Client: The target is a stress-response A/B barrel domain-containing protein from Dictyostelium. Where does the nanobody sit on it?

Target sequence: MEESSNKSLEHIVFFMLKPFENDEMETIKKIIYEISLINGVVYCFFEKNLSERSKGYNYFLRIGLESENDLLVYQTHNSHTKLKKFLKNYEIDILILDFYIPKIYKHHPSTQNSKINKLVL

Starting nanobody: QVQLVESGGGLVQAGGSLRLSCAASGSDISKHRMGWYRQAPGKQRELVAAIYANDLTIYADSVKGRFTISRDNAKNTVYLQMNSLKPGDTAVYYCNLKETTRDSIKDYWGQGTQVTVSS

Modelled complex:
């Protein structure tokens, strides 16, 4: 089957986090940058959830991956372990989504996402 | 009622070492984030090192490999071991205790201890 060669993997974690300040955000940003440099990571974002319908999940991590094997590489990487250990000091709850998308949207989600987002909403 | 008292500052030549101590009362440091910050004249206060309840440590890039944060929970005291000191490390060093709950953050600060590194 061709599915792995024709699709990329999205890994999203929704966080319910205790409050934190600028120092903590700067630490997170540095780790996110390190994660973005891992082979097979196309993009990595840690951002505030802007929705009023968040059910208390106030932040999210979104990682675009070239393939399913790259999720394993990410999950065993020191930068992932550091981020996980850091966020455990603030974590109330998490929800994880893993799913495939067609590779035709590869490399730059922002240039294609506005058109696709309208269709999905 | 939370009090933080820093000690161990002083004058030292470049390349030397100092160990700062921060004795805490009114709060159990083992349950909270402890941090060391510094402020040089004319500059903003900056994070130097932090230690979390789960023992994760975080360092500013400028001090990695030279400074070590640690704690002794039995003495309710946090330490900053400063090695290979440089004139650029000259500052007032402040101890910080950050209590974080589901809804709020409370920061507590010591009065500071001066570290001066001569060339």
């Amino acid at each position: 089957m061709e599915e792995s060669s024709n699709k990329s993997l999205e890994h999203i974690v929704f966080f319910m986090l205790k409050p934190f300040e600028n120092d903590e955000m700067e630490t997170i940003k540095k780790i996110i940058y390190e994660i973005s440099l891992i082979n097979g990571v196309v993009y990595c974002f840690f951002e505030k959830n802007l929705s009023e319908r968040s059910k208390g999940y106030n932040y999210f991590l979104r990682i675009g991956l070239e393939s399913e094997n790259d999720l394993l590489v990410y999950q065993t990487h020191n930068s992932h372990t550091k981020l996980k250990k850091f966020l455990k000091n603030y974590e109330i709850d998490i929800l994880i989504l893993d799913f495939y998308i067609p590779k035709i949207y590869k490399h730059h989600p922002s240039t294609q996402n506005s058109k696709i987002n309208k269709l999905v909403l | 009622q939370v009090q933080l008292v820093e000690s161990g500052g002083g004058l030292v030549q470049a390349g030397g070492s100092l160990r700062l101590s921060c004795a805490a009362s009114g709060s159990d440091i083992s349950k909270h984030r402890m941090g060391w910050y510094r402020q040089a004249p004319g500059k903003q206060r900056e994070l130097v090192a932090a230690i979390y309840a789960n023992d994760l440590t975080i360092y500013a890039d400028s001090v990695k490999g030279r400074f070590t944060i640690s704690r002794d929970n039995a003495k309710n005291t946090v330490y900053l071991q400063m090695n290979s000191l440089k004139p650029g490390d000259t500052a007032v060093y402040y101890c910080n205790l950050k209590e974080t709950t589901r809804d709020s953050i409370k920061d507590y600060w010591g009065q500071g201890t001066q570290v001066t590194v001569s060339s």

Consultant: It covers two helical stretches of the target, Asp23 to Ile31 and Lys82 to Tyr90, and the loop from Lys18 to Glu21. Numbering is sequential along each chain, with no antibody scheme. Every structure and every effect on binding here is computed by a prediction model, not measured.

Client: What does the mutation S104G in the binder's CDR3 do?

Consultant: It gives a large predicted loss. Ser104 only grazes the target's Pro19, yet with glycine the binder has no reliable placement. So light a contact doesn't explain that, though glycine may make the loop too flexible. The starting sequence remains the working design.

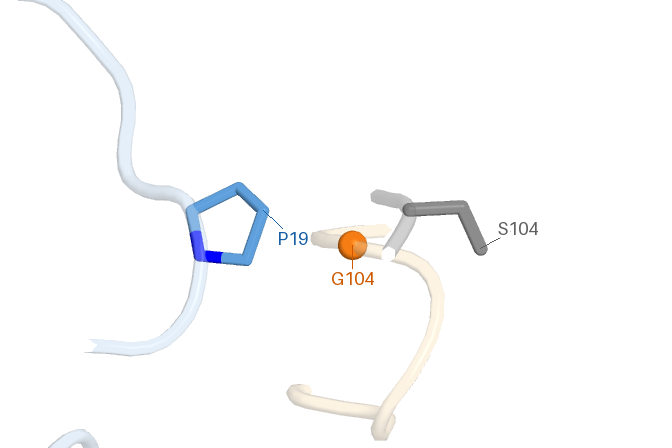
S104G beside target Pro19, with the old side chain gray, the new one orange and target residues blue. The close-ups each come from a single predicted structure, whose polar contacts are dashed; a bond that most other predictions lack is treated as absent in the text.

Client: And Y52W, in CDR2?

Consultant: Predicted binding is about the same, so tyrosine stays. Tyr52 rests against the target's Phe86, Asn89 and Tyr90. Tryptophan keeps those contacts and adds a hydrogen bond to Tyr90, with no evident benefit from either the bond or the larger ring.

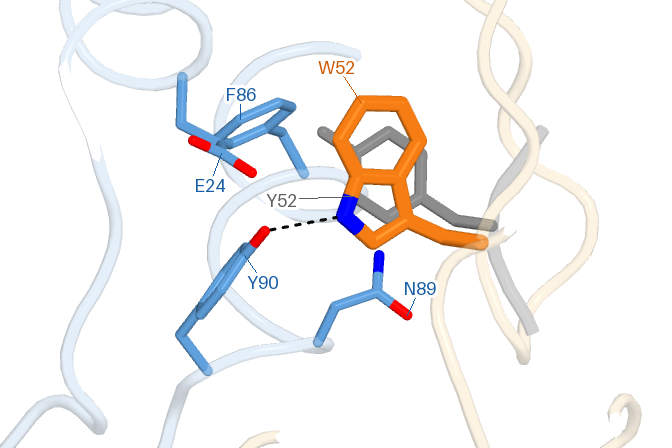
Y52W with target Glu24, Phe86, Asn89 and Tyr90.

Client: What about T100W, T101N and R102V together?

Consultant: That variant is predicted to bind far worse and is dropped. In the working design's CDR3, Thr100 lies against the target's Lys18, Pro19 and Tyr90, Thr101 brushes Lys18 and Pro19, and Arg102 meets the target's Ile92. The new complex is too uncertain to read contacts from. Tryptophan may crowd the target loop, but no single mutation can be blamed.

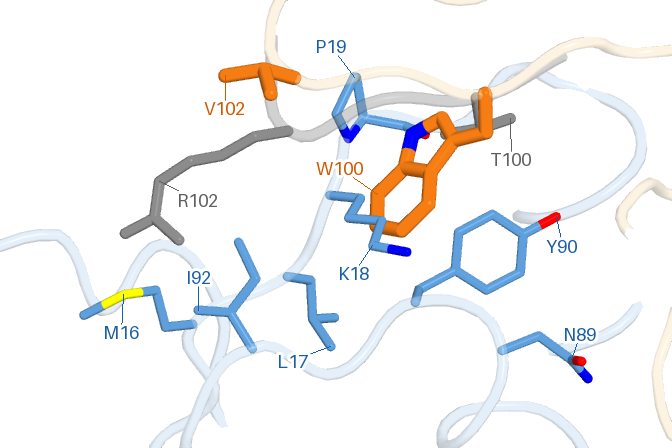
T100W and R102V laid onto the earlier pose, near target Lys18, Pro19, Tyr90 and Ile92.

Client: How does a step with T100R, T101S and S104D fare?

Consultant: It is a large predicted loss, and none is kept. Arg100 forms a salt bridge with the target's Glu24 and a hydrogen bond to its Pro19 backbone, while Ser101 and Asp104 remain marginal contacts. However, the binder's Lys98 loses its own bridge to Glu24. Arginine may be displacing an existing partner, although the other mutations could also contribute.

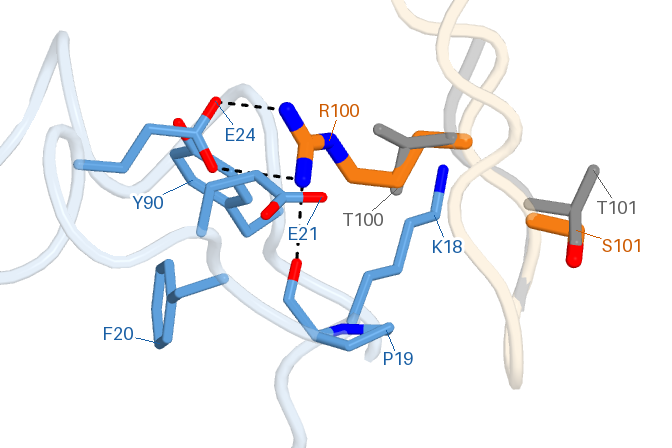
T100R and T101S with target Lys18 to Glu21, Glu24 and Tyr90.

Client: What happens with I105V?

Consultant: There is essentially no predicted change. Ile105 in CDR3 lies along the target's Pro19, Phe20 and Glu21, whereas the shorter valine reaches only Pro19. The contacts it gives up appear to matter little. Isoleucine stays.

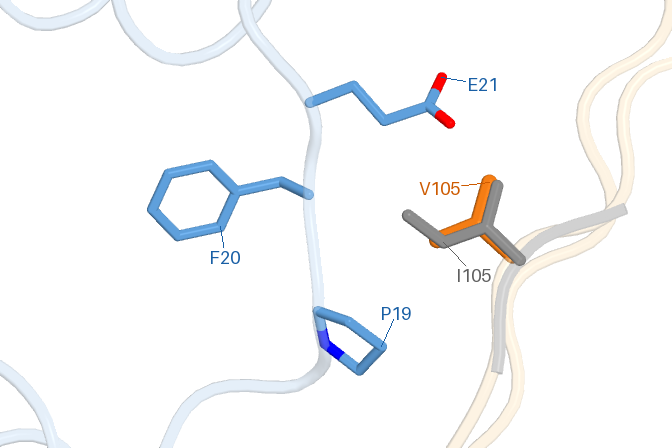
I105V beside target Pro19, Phe20 and Glu21.

Client: And T100V alone?

Consultant: Predicted binding holds level, so threonine is retained. Valine has nearly the same shape and touches the same target residues, Lys18, Pro19 and Tyr90. This suggests that the threonine hydroxyl is dispensable.

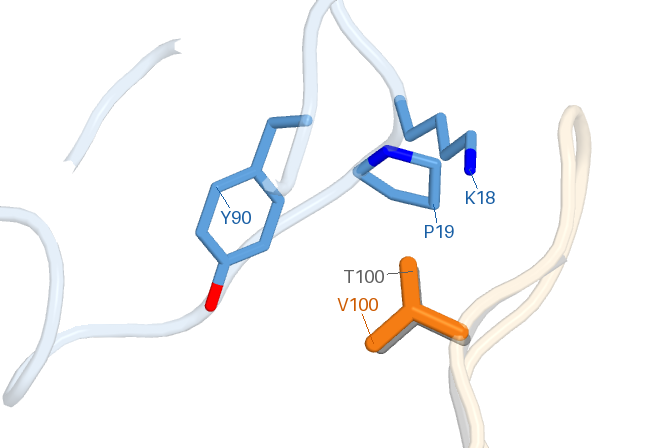
T100V with target Lys18, Pro19 and Tyr90.

Client: What comes of I58V, T101S and D107K?

Consultant: They are predicted to strengthen binding, and all three enter the working design. Asp107 in CDR3 holds a negative charge near the target's Glu21; lysine instead lies against that glutamate and forms a salt bridge. Val58 in CDR2 keeps the contact with target Thr27 and adds Phe86, while Ser101 still only skims the target loop. Turning repulsion into attraction is the likeliest cause, though this step doesn't isolate it.

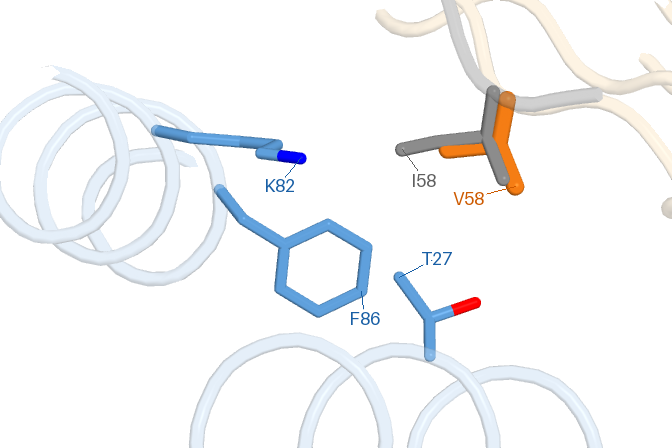
I58V with target Thr27, Lys82 and Phe86.

Client: What does Y52G do?

Consultant: It is predicted to weaken binding and is set aside. Without a side chain, position 52 loses the target's Phe86 and Tyr90 and scarcely reaches Asn89. The binder's Thr100 also comes away from target Pro19. Leaving the helical patch uncovered probably accounts for the loss.

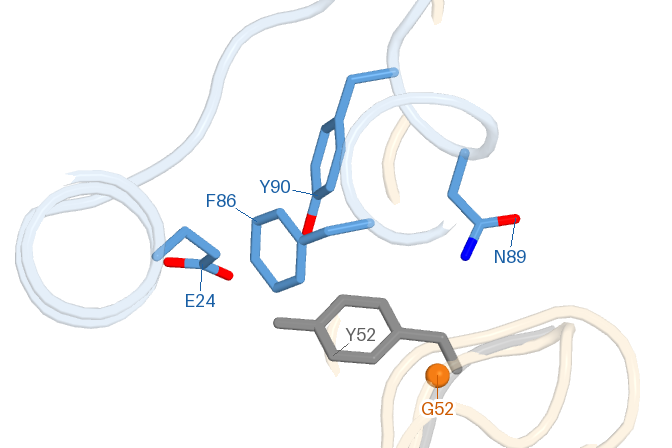
Y52G with target Glu24, Phe86, Asn89 and Tyr90.

Client: And R33Y, in CDR1?

Consultant: That is a predicted loss, so arginine stays. Arg33 makes a salt bridge with the target's Glu24, which tyrosine hardly touches, and the binder's Tyr37 stops nestling against target Asp23. A neutral ring seems a poor substitute for a positive charge facing this acidic patch.

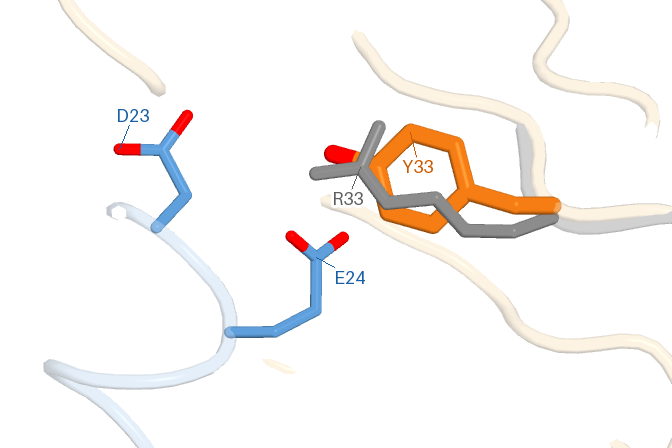
R33Y beside target Asp23 and Glu24.

Client: How about I105M?

Consultant: It is predicted to bind about equally well and isn't adopted. Methionine keeps the target's Glu21 but lets go of Pro19 and Phe20, and the binder's Thr100 loses target Tyr90. As with valine, the exact fit at 105 seems unimportant.

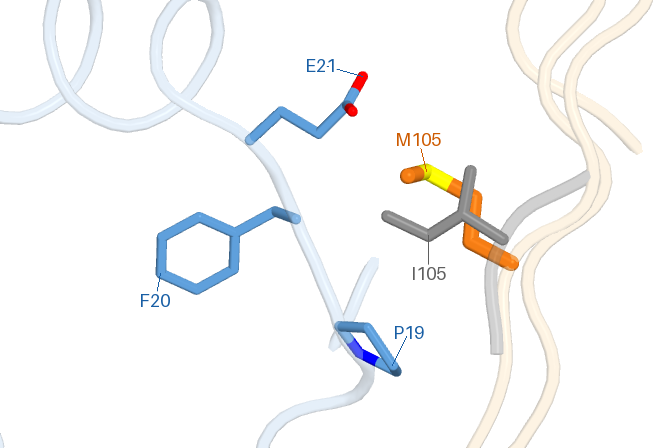
I105M beside target Pro19, Phe20 and Glu21.

Client: What is the result of Y52N?

Consultant: A large predicted loss, leaving the working design unchanged. Asparagine hydrogen-bonds to the backbone of the target's Lys85 but abandons Phe86, Asn89 and Tyr90. The binder's Arg33 gains a bridge to target Asp23, while framework residues Tyr37 and Leu47 lose their packing there. That wider rearrangement may be why asparagine fares worse than glycine.

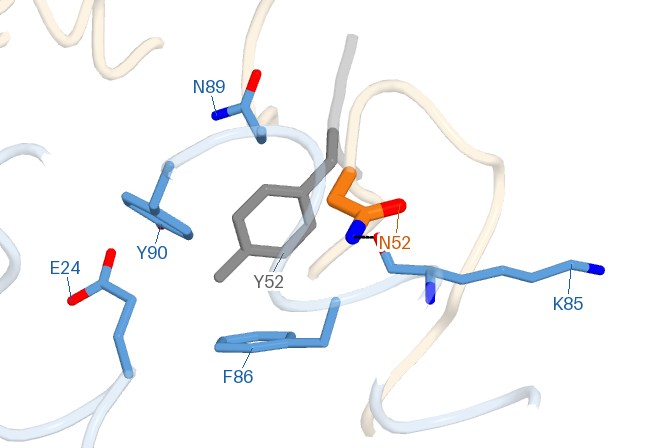
Y52N with target Glu24, Lys85, Phe86, Asn89 and Tyr90.

Client: And K98R, T100Y and I105R in one step?

Consultant: They are predicted to weaken binding greatly and are discarded. Beforehand, Lys98 bridges the target's Glu21 and Glu24, with Thr100 and Ile105 along the target loop. Afterwards no dependable binding arrangement emerges. Three bulkier side chains may overfill this part of CDR3, but their effects can't be separated.

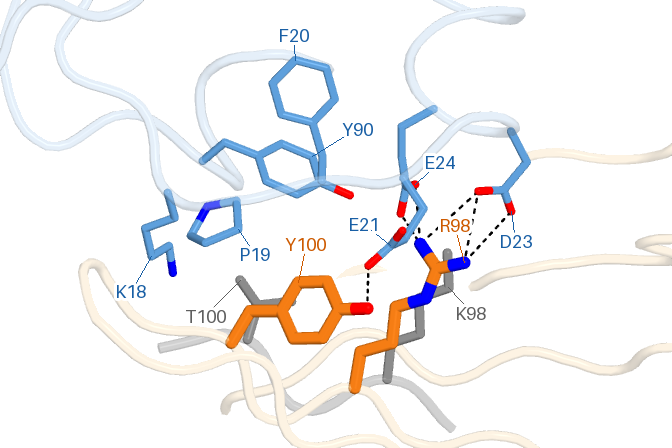
T100Y and K98R with target Lys18 to Glu21, Asp23, Glu24 and Tyr90.

Client: What is the result of Y52E?

Consultant: A predicted gain, and Glu52 joins the working design. Like tyrosine, glutamate lies against the target's Phe86, Asn89 and Tyr90, and it adds a hydrogen bond to Tyr90. The binder's Arg33 also settles against target Glu24, while Thr100 loses Tyr90. Position 52 therefore seems to need reach more than a ring. Tryptophan also bonds to Tyr90 without a gain, so that bond alone is no explanation; a charged acceptor may simply make a better one.

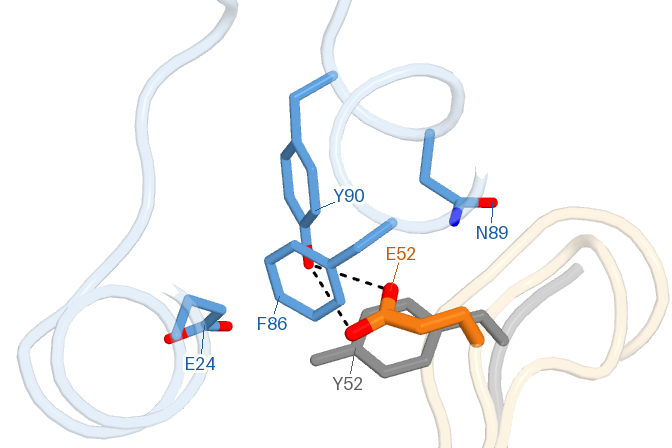
Y52E with target Glu24, Phe86, Asn89 and Tyr90.

Client: What about N54S, V58I and S104G?

Consultant: The combination is predicted to bind worse and isn't kept. Asn54 in CDR2 packs against and hydrogen-bonds with the target's Lys85 and Asn89; serine retains only the bond to the Lys85 backbone. The binder's Glu52 loses Asn89 too. Ile58 adds target Phe86, and Gly104 still grazes Pro19. The looser hold on Asn89 is a plausible cause, but S104G is harmful alone in the starting design and may share the blame.

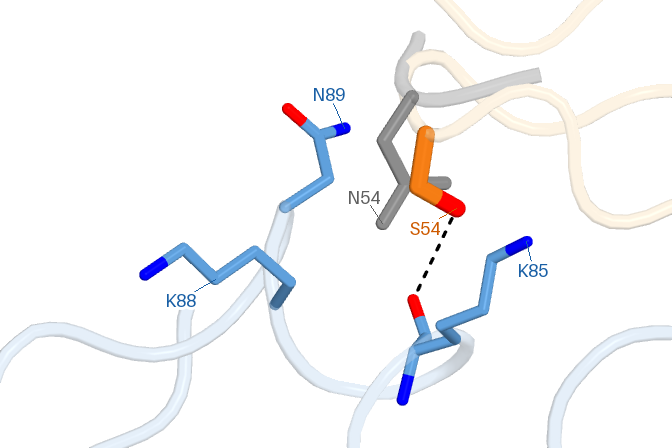
N54S with target Lys85, Lys88 and Asn89.

Client: How does L56F fare?

Consultant: It is predicted to bind better and is carried forward. Leu56 in CDR2 touches the target's Lys85 and Phe86. Phenylalanine keeps both and extends to Lys82, although the binder's Val58 loses target Thr27. A broad ring probably suits this surface, where an aromatic residue lies beside the hydrocarbon stems of two lysines.

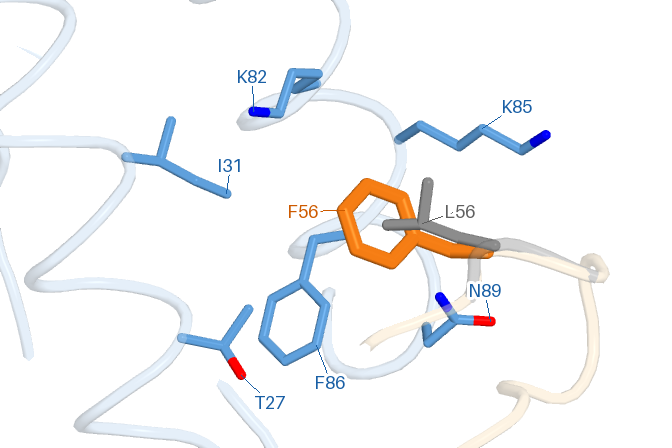
L56F with target Thr27, Ile31, Lys82, Lys85, Phe86 and Asn89.

Client: And T100M?

Consultant: The prediction is about unchanged, so threonine remains. Methionine trades the target's Lys18 and Pro19 for Tyr90, apparently an even exchange.

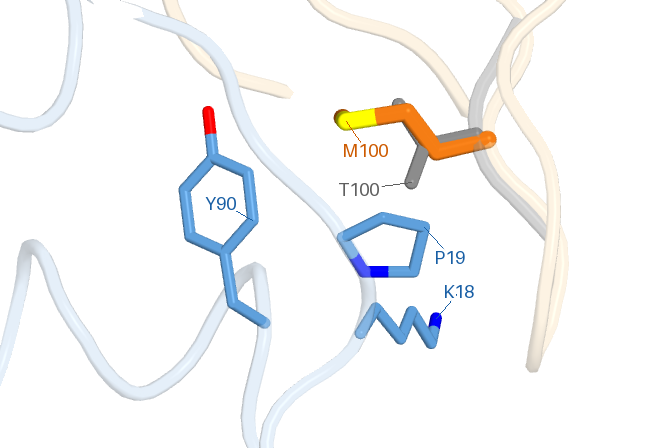
T100M with target Lys18, Pro19 and Tyr90.

Client: What do R33S, S101E and S104E do?

Consultant: They bring a large predicted loss and are rejected. The binder shifts, and none of the new residues holds a stable contact with the target. Arg33's packing and salt bridge with target Glu24 vanish, as do the light touches of both serines on the target loop. Removing a positive charge while adding two negative ones plausibly disfavors this acidic region, though the individual shares are unknown.

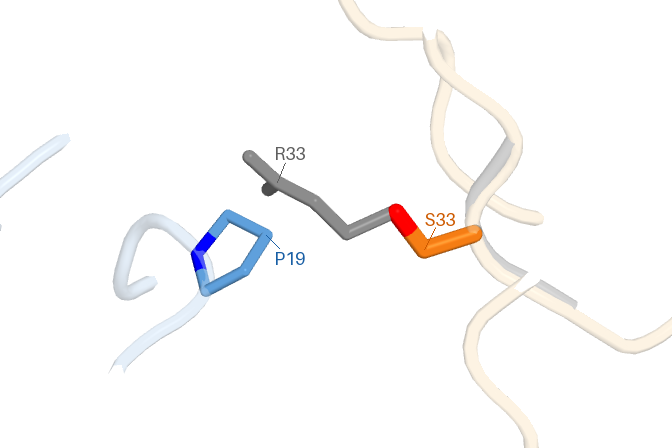
R33S near target Pro19, with the old binder laid onto the new pose.

Client: Which design is best overall?

Consultant: The one carrying Y52E, L56F, I58V, T101S and D107K. It is predicted to bind far better than the start, with a confidently modelled interface.

Final nanobody: QVQLVESGGGLVQAGGSLRLSCAASGSDISKHRMGWYRQAPGKQRELVAAIEANDFTVYADSVKGRFTISRDNAKNTVYLQMNSLKPGDTAVYYCNLKETSRDSIKKYWGQGTQVTVSS

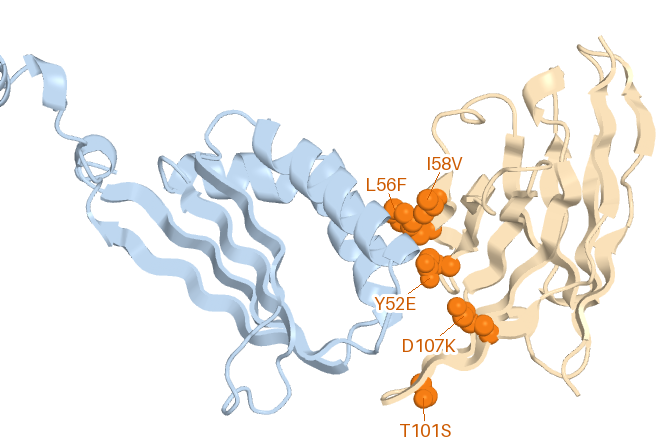
The whole final complex, with the target pale blue, the binder pale orange and side chains that differ from the start as orange spheres.

Client: So what does this target want from a binder?

Consultant: The predictions favor positive side chains facing the target's Glu21 and Glu24: Arg33, Lys98 and Lys107, of which only Arg33 is tested alone. Against the helix from Lys82 to Tyr90, they favor a CDR2 with an aromatic ring at 56 and enough reach at 52 to meet the target's Phe86, Asn89 and Tyr90, glutamate being the best tried. The hydrogen bonds of the binder's Asn54 also look worth preserving. Framework residues Tyr37 and Leu47 meet target Asp23, and Asp61 pairs with target Lys30, though no step mutates them.

Binder positions 100 and 105 accept valine or methionine without predicted benefit. The predictions argue against glycine or asparagine at 52, glycine at 104 and losing Arg33. Less certainly, since the evidence comes from combined mutations, they also disfavor aromatic residues or arginine at 100 and added negative charge in CDR3.